# Residue replacements in an antibody Fv against VC_2546

The target was the putative gamma-glutamylcyclotransferase VC_2546.

Target sequence: MQHLVFVYGTLRHGESNHTYLQHSQLLGQFETKPEYALYDLGAYPGLVEGHQSVHGEVYLVDEHTLAQLDILEDVPVEYRRDTIETPFGTAWIYIYQETHRLHSLIDSGDWCQRV

Starting Fv, numbered sequentially along each chain: VH: QVQLVQSGAEVKKPGSSVKVSCKASGGTISYSAISWVRQAPGQGLEWMGWIVAYSGTTNYAQKFQGRVIITADESSNTAYMELNSLKSEDTAVYYCAKIGGERDEDEDGRRTYYIDIWGQGTMVTVSS VL: DIVLTQTPLSLPVSLGDQASISCRSSQSLLESDGNTHLHWYLQKPGQSPKLLIYKVSNRASGVPDRFSGSGSGTDFTLKISRVEAEDLGVYFCSQITLRLIITFGAGTKLELK

Co-folded model of the target and the binder:
Amino acid sequence: MQHLVFVYGTLRHGESNHTYLQHSQLLGQFETKPEYALYDLGAYPGLVEGHQSVHGEVYLVDEHTLAQLDILEDVPVEYRRDTIETPFGTAWIYIYQETHRLHSLIDSGDWCQRV
Amino acid sequence: QVQLVQSGAEVKKPGSSVKVSCKASGGTISYSAISWVRQAPGQGLEWMGWIVAYSGTTNYAQKFQGRVIITADESSNTAYMELNSLKSEDTAVYYCAKIGGERDEDEDGRRTYYIDIWGQGTMVTVSS
Amino acid sequence: DIVLTQTPLSLPVSLGDQASISCRSSQSLLESDGNTHLHWYLQKPGQSPKLLIYKVSNRASGVPDRFSGSGSGTDFTLKISRVEAEDLGVYFCSQITLRLIITFGAGTKLELK
């Protein structure tokens, strides 16, 4: 079974965890509607509801890859899966849940432009 | 602190099946992966497979493919391992274990994977 | 498939001795991320295994500093500077792939002479 996943952080091309997606097809880049907020947690980002557009990438993943992403994201404790509409179809998105850690907003809405 | 408590010892006849339970407390089995590992008397550790309870996705070691069924019930916070067509060489202690670890900020958001929590083990004896 | 070979399989010691256990991998465990995911577990008699060392050389919480891990590539070593009675048991090296396939060494039994 195939799934679409929108990734906005360390899973993006060129980022530290991208190897989880090394055999998955990139469908394209996508900027969300201004319905999110992207926070810097230090080594990785957290995304919640808010008023930013967030930059990311949509991948077509198999069921085993999706399970590995859930493990990476410590689902359902640290992150939860939700859905987002993209030009490529309905995709999974990881929503951050430990709100006490959310202090440093990434003004650009882009993990790759977080400075 | 998460704890994994397994069902009690079982004595089985060859050709039968066994189903071992693994109940989590102090946390949810919906965490990362729950793995099953066995240890025959006087022998080493042998990985059998894992489940991600949240999705129901499984991965089985090739040796056990077709004989092992790993399941989870999120409502009872319990994982299960069923081993079919038992033989005397299946006599072992069966452990459930949580694959986990922390994201280290020095690792650029990477997660170090290891087994961080083990159940107490369930002895399964297969004898005629 | 990765094979982990431990030597020795049995290591008789006296209390206070230094102990050294080897783990050799059939292929390099250095990942493309620059990390080596080689771990050590201790199983005391009658108990479940417990994490001792992760990522070659990092001690798990509560593990005394007499335990040290080292190595790179295919060759790894666990050392105990002064063996105490609570250190007796079976030591396993282990690795986990990105697809979470787990491999264990055969184990090294640390036991009194």

All structures and effects described here are model-based predictions, untested by experiment.

## 1. Heavy T57->V

Heavy T57, in CDR-H2, rested against the target's helical residues H64 and A67. With valine in its place, predicted affinity rose, and the variant became the baseline.

V57 kept those contacts and reached target E63, while light R99 gained a hydrogen bond to target Q68. Exchanging a hydroxyl for a methyl probably suited a position used mainly for packing.

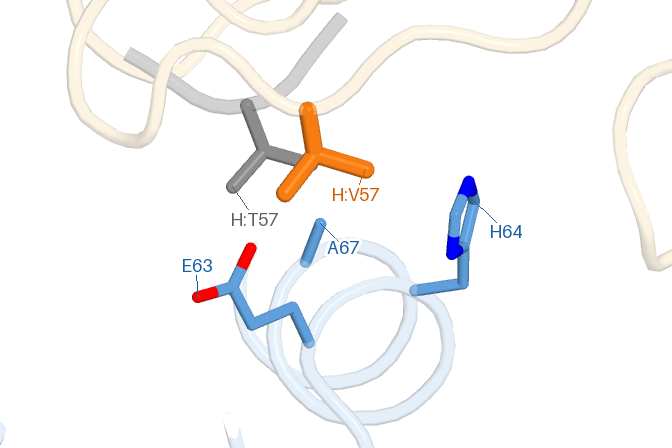
Heavy T57->V, with the old side chain gray, the new one orange, and target E63, H64 and A67 blue. In every panel, a dashed line is a polar contact in that particular model; only those that persist from model to model count as bonds in the text.

## 2. Heavy R103->K

Lysine replaced heavy R103 in CDR-H3, which lay against target Y44 and formed a salt bridge with E73. The variant ranked far lower and was dropped.

It could not be placed reliably on the target. Since lysine preserved the charge, arginine's reach or its flat, hydrogen-bonding guanidinium group probably mattered.

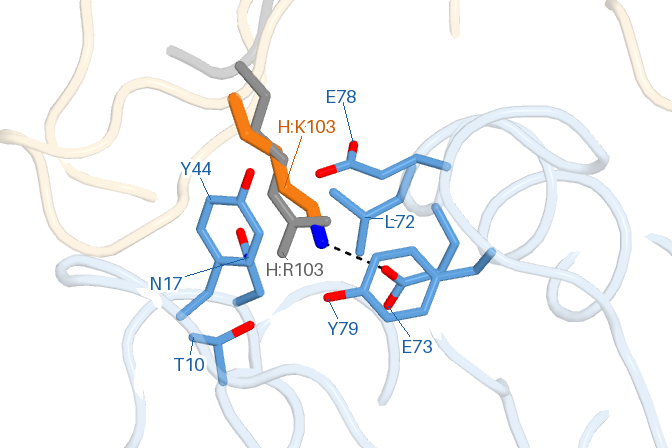
Heavy R103->K near target Y44, L72 and E73.

## 3. Heavy V57->I and R110->K

Heavy V57 contacted target E63, H64 and A67, while heavy R110, in CDR-H3, leaned on target S16 and hydrogen-bonded to its backbone. Introducing isoleucine and lysine, respectively, was predicted to be very harmful, so the baseline stood.

No dependable binding mode emerged. Crowding against the helix or loss of the guanidinium could have been responsible, but neither replacement was tried alone.

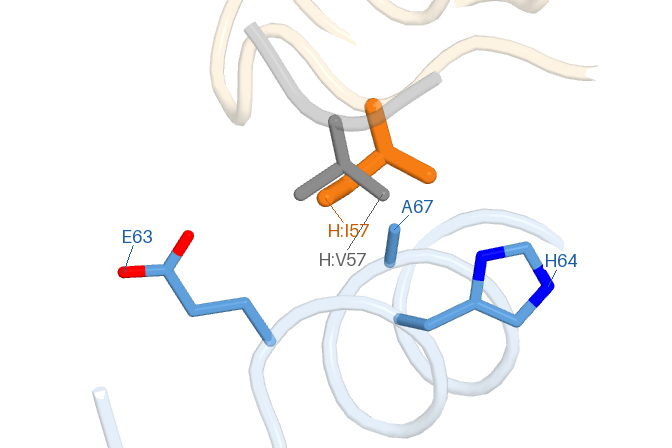
Heavy V57->I beside target E63, H64 and A67.

## 4. Heavy D106->T and D108->S

In CDR-H3, heavy D106 grazed target A43, and heavy D108 lay against target S16, hydrogen-bonding to it through its own backbone. With threonine and serine there, predicted affinity rose sharply, and both replacements were carried forward.

T106 still only grazed A43, and S108 kept the backbone bond but lost the packing, so these contacts did not explain the gain. Shedding negative charge may have helped near an acidic target surface, though the credit belonged to the pair.

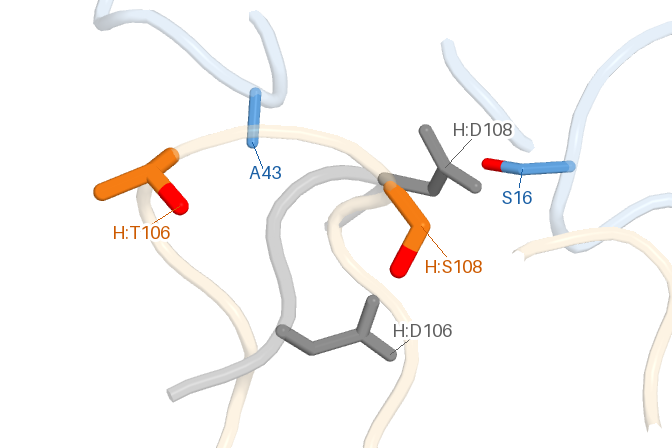
Heavy D106->T and D108->S with target A43 and S16.

## 5. Heavy R103->S and S108->E

Heavy R103 now contacted target Y44 and L72, bonded to the L72 backbone and paired with E73; heavy S108 made its backbone bond to target S16. A variant with serine and glutamate at these positions badly underperformed in silico and was set aside.

Its placement was uncertain. Serine could not have supplied the salt bridge, and glutamate returned negative charge to the loop, so both may have contributed.

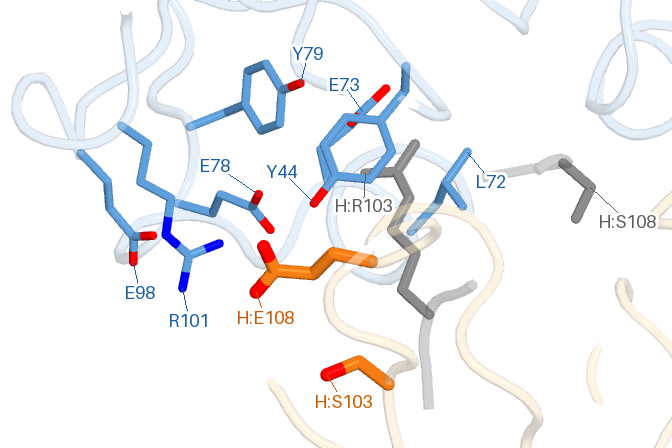
Heavy R103->S and S108->E, overlaid on the earlier design's pose, with target Y44, L72, E73 and R101.

## 6. Heavy S108->I and light R99->P

Isoleucine replaced heavy S108 beside target S16, and proline replaced light R99 in CDR-L3, which hydrogen-bonded to target T65, Q68 and the Y20 backbone. Predicted affinity fell steeply, and neither was kept.

The modelled complex was too uncertain to interpret. Proline has neither arginine's donors nor a backbone NH and could have reshaped the loop, although the isoleucine could not be excused.

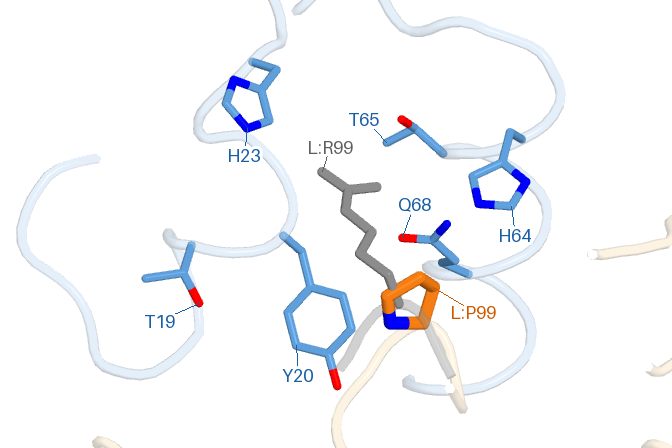
Light R99->P among target Y20, T65 and Q68.

## 7. Heavy W50->F and light L100->V

Heavy W50 in CDR-H2 brushed target Q68, and light L100 in CDR-L3 brushed target I71. Shrinking them to phenylalanine and valine was predicted to be harmful, leaving the baseline unchanged.

F50 had no consistent target contact and V100 remained marginal, although heavy Y54 gained packing against target V75. The larger residues may have helped support the neighboring loops.

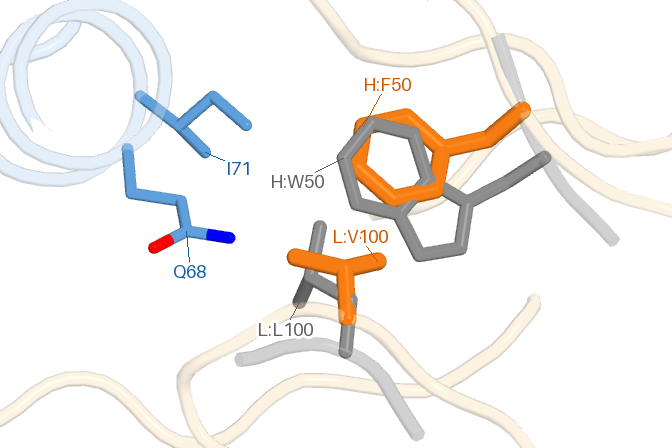
Heavy W50->F and light L100->V with target Q68 and I71.

## 8. Heavy S55->D

Heavy S55, in CDR-H2, made only glancing contact with target A67. The aspartate variant outperformed the baseline in silico and took its place.

D55 settled against target A67 and formed a salt bridge with R81. That pairing and the added packing apparently outweighed repulsion from nearby target D70.

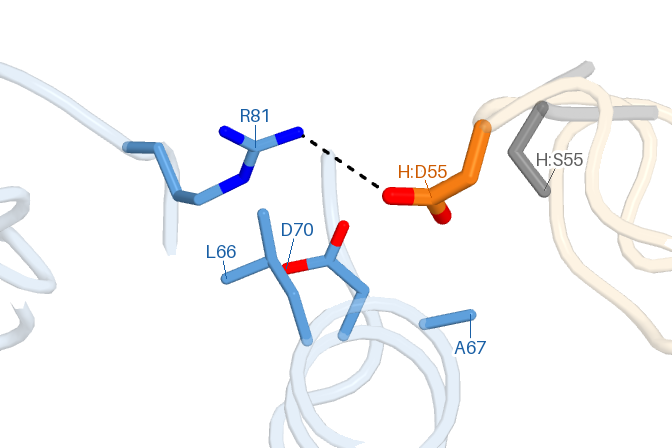
Heavy S55->D with target A67, D70 and R81.

## 9. Light S32->Y and R99->K

Light S32, in CDR-L1, had no persistent target contact, whereas light R99 hydrogen-bonded to target Q68 and the Y20 backbone. With tyrosine and lysine, respectively, the variant ranked far lower and was discarded.

Y32 found no steady partner, K99 merely skimmed Q68, and heavy Y54 lost its packing against target V75. The missing arginine hydrogen bonds were the likeliest cause, though an indirect effect of tyrosine remained possible.

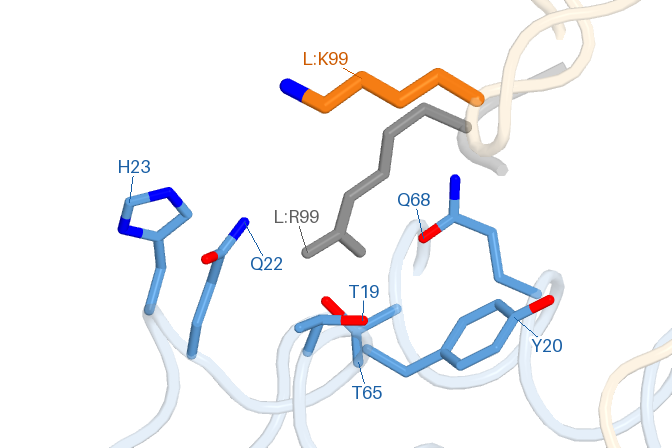
Light R99->K near target Y20, T65 and Q68.

## 10. Heavy S32->I

Heavy S32, in CDR-H1, just reached target I71. Isoleucine was predicted to be harmless but offered no advantage and was not retained.

Its contact with I71 stayed slight, suggesting that the extra bulk found little to cover. Elsewhere, heavy W50 and N59 gained packing against target H64, while heavy E105 lost it against target Y44.

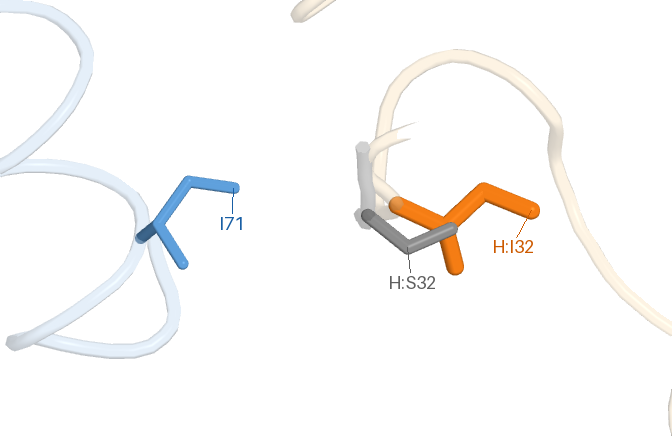
Heavy S32->I beside target I71.

## 11. Heavy V57->Q and R103->K

Glutamine replaced heavy V57 against target E63, H64 and A67, and lysine replaced heavy R103 at target Y44, L72 and E73. There was a large fall in predicted affinity, and the baseline held.

No trustworthy arrangement emerged. Lysine alone had been very harmful in variant 2 and probably sufficed here, leaving glutamine's effect unresolved.

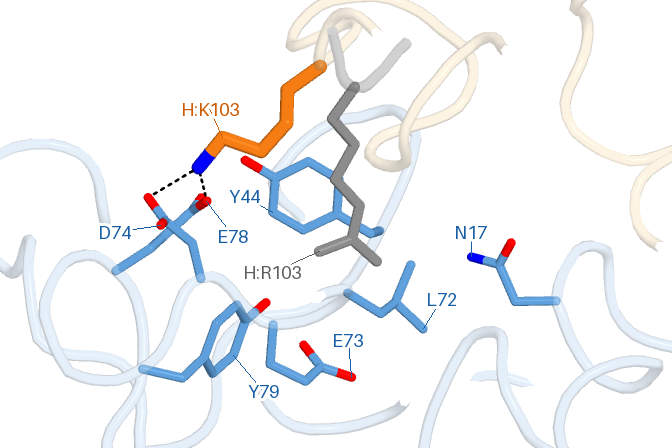
Heavy R103->K with target Y44, L72, E73 and E78.

## 12. Heavy R111->M

Heavy R111, in CDR-H3, lay against target L72 and hydrogen-bonded to its backbone. The methionine variant underperformed by a wide margin in silico and was dropped.

Its contacts could not be assigned with confidence. Methionine offered a long side chain without charge or hydrogen-bond donors, suggesting that packing alone was insufficient here.

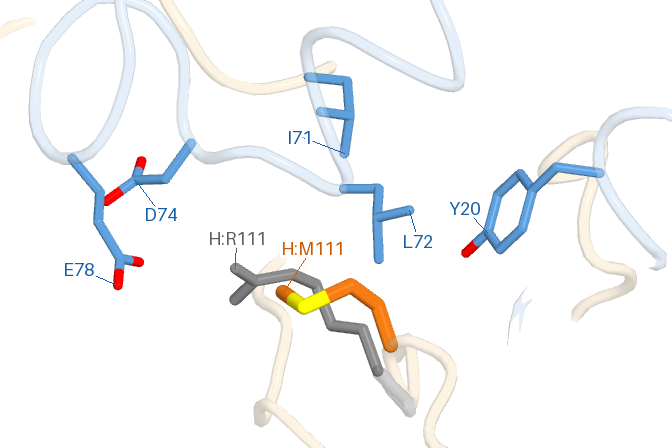
Heavy R111->M, overlaid on the earlier design's pose, near target I71, L72 and E78.

## 13. Light L100->F

Light L100 sat at the edge of contact with target I71. Phenylalanine left predicted affinity essentially unchanged, and leucine stayed.

The ring packed against target Q68 and I71, and heavy W50 met target H64, but light R99 lost its bond to the target's Y20 backbone. These changes may have cancelled out.

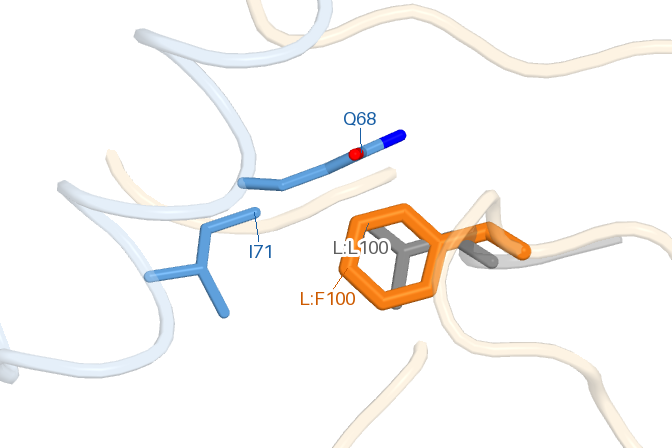
Light L100->F with target Q68 and I71.

## 14. Heavy Y31->L

Heavy Y31, in CDR-H1, covered target P76 and V77. The leucine variant ranked about level with the baseline and was not adopted.

L31 covered the same residues, and heavy R111 gained a hydrogen bond to the target's I71 backbone. This loop patch apparently needed no aromatic partner.

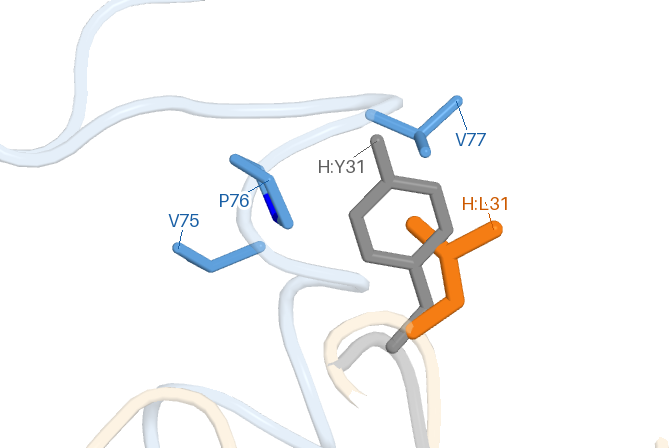
Heavy Y31->L against target V75, P76 and V77.

## The final design and the target's preferences

The best design was variant 8, carrying heavy S55->D, T57->V, D106->T and D108->S. It ranked far higher than the starting Fv, with a confidently predicted interface.

Final sequence: VH: QVQLVQSGAEVKKPGSSVKVSCKASGGTISYSAISWVRQAPGQGLEWMGWIVAYDGVTNYAQKFQGRVIITADESSNTAYMELNSLKSEDTAVYYCAKIGGERDETESGRRTYYIDIWGQGTMVTVSS VL: DIVLTQTPLSLPVSLGDQASISCRSSQSLLESDGNTHLHWYLQKPGQSPKLLIYKVSNRASGVPDRFSGSGSGTDFTLKISRVEAEDLGVYFCSQITLRLIITFGAGTKLELK

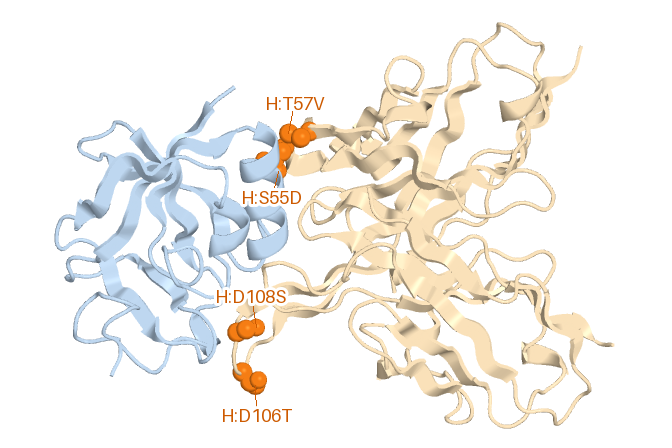
The final complex, with the target pale blue, the binder pale orange, and side chains differing from the start as orange spheres.

The predictions favored arginine at heavy 103 and 111, engaging target L72 and, through R103, Y44 and E73. Arginine also looked preferable at light 99, facing target Y20 and Q68, and heavy 110, facing target S16, although those were replaced only in combinations. Heavy V52 and Y113 covered target I71 but were never varied.

Along the target helix, the predictions favored compact, nonpolar valine at heavy 57 and aspartate at heavy 55, within reach of target R81. Small, neutral polar residues were preferred jointly at heavy 106 and 108, while heavy 31, heavy 32 and light 100 tolerated leucine, isoleucine and phenylalanine, respectively. The predictions argued against shrinking heavy W50 and light L100 together and, above all, against replacing the interface arginines, even with lysine.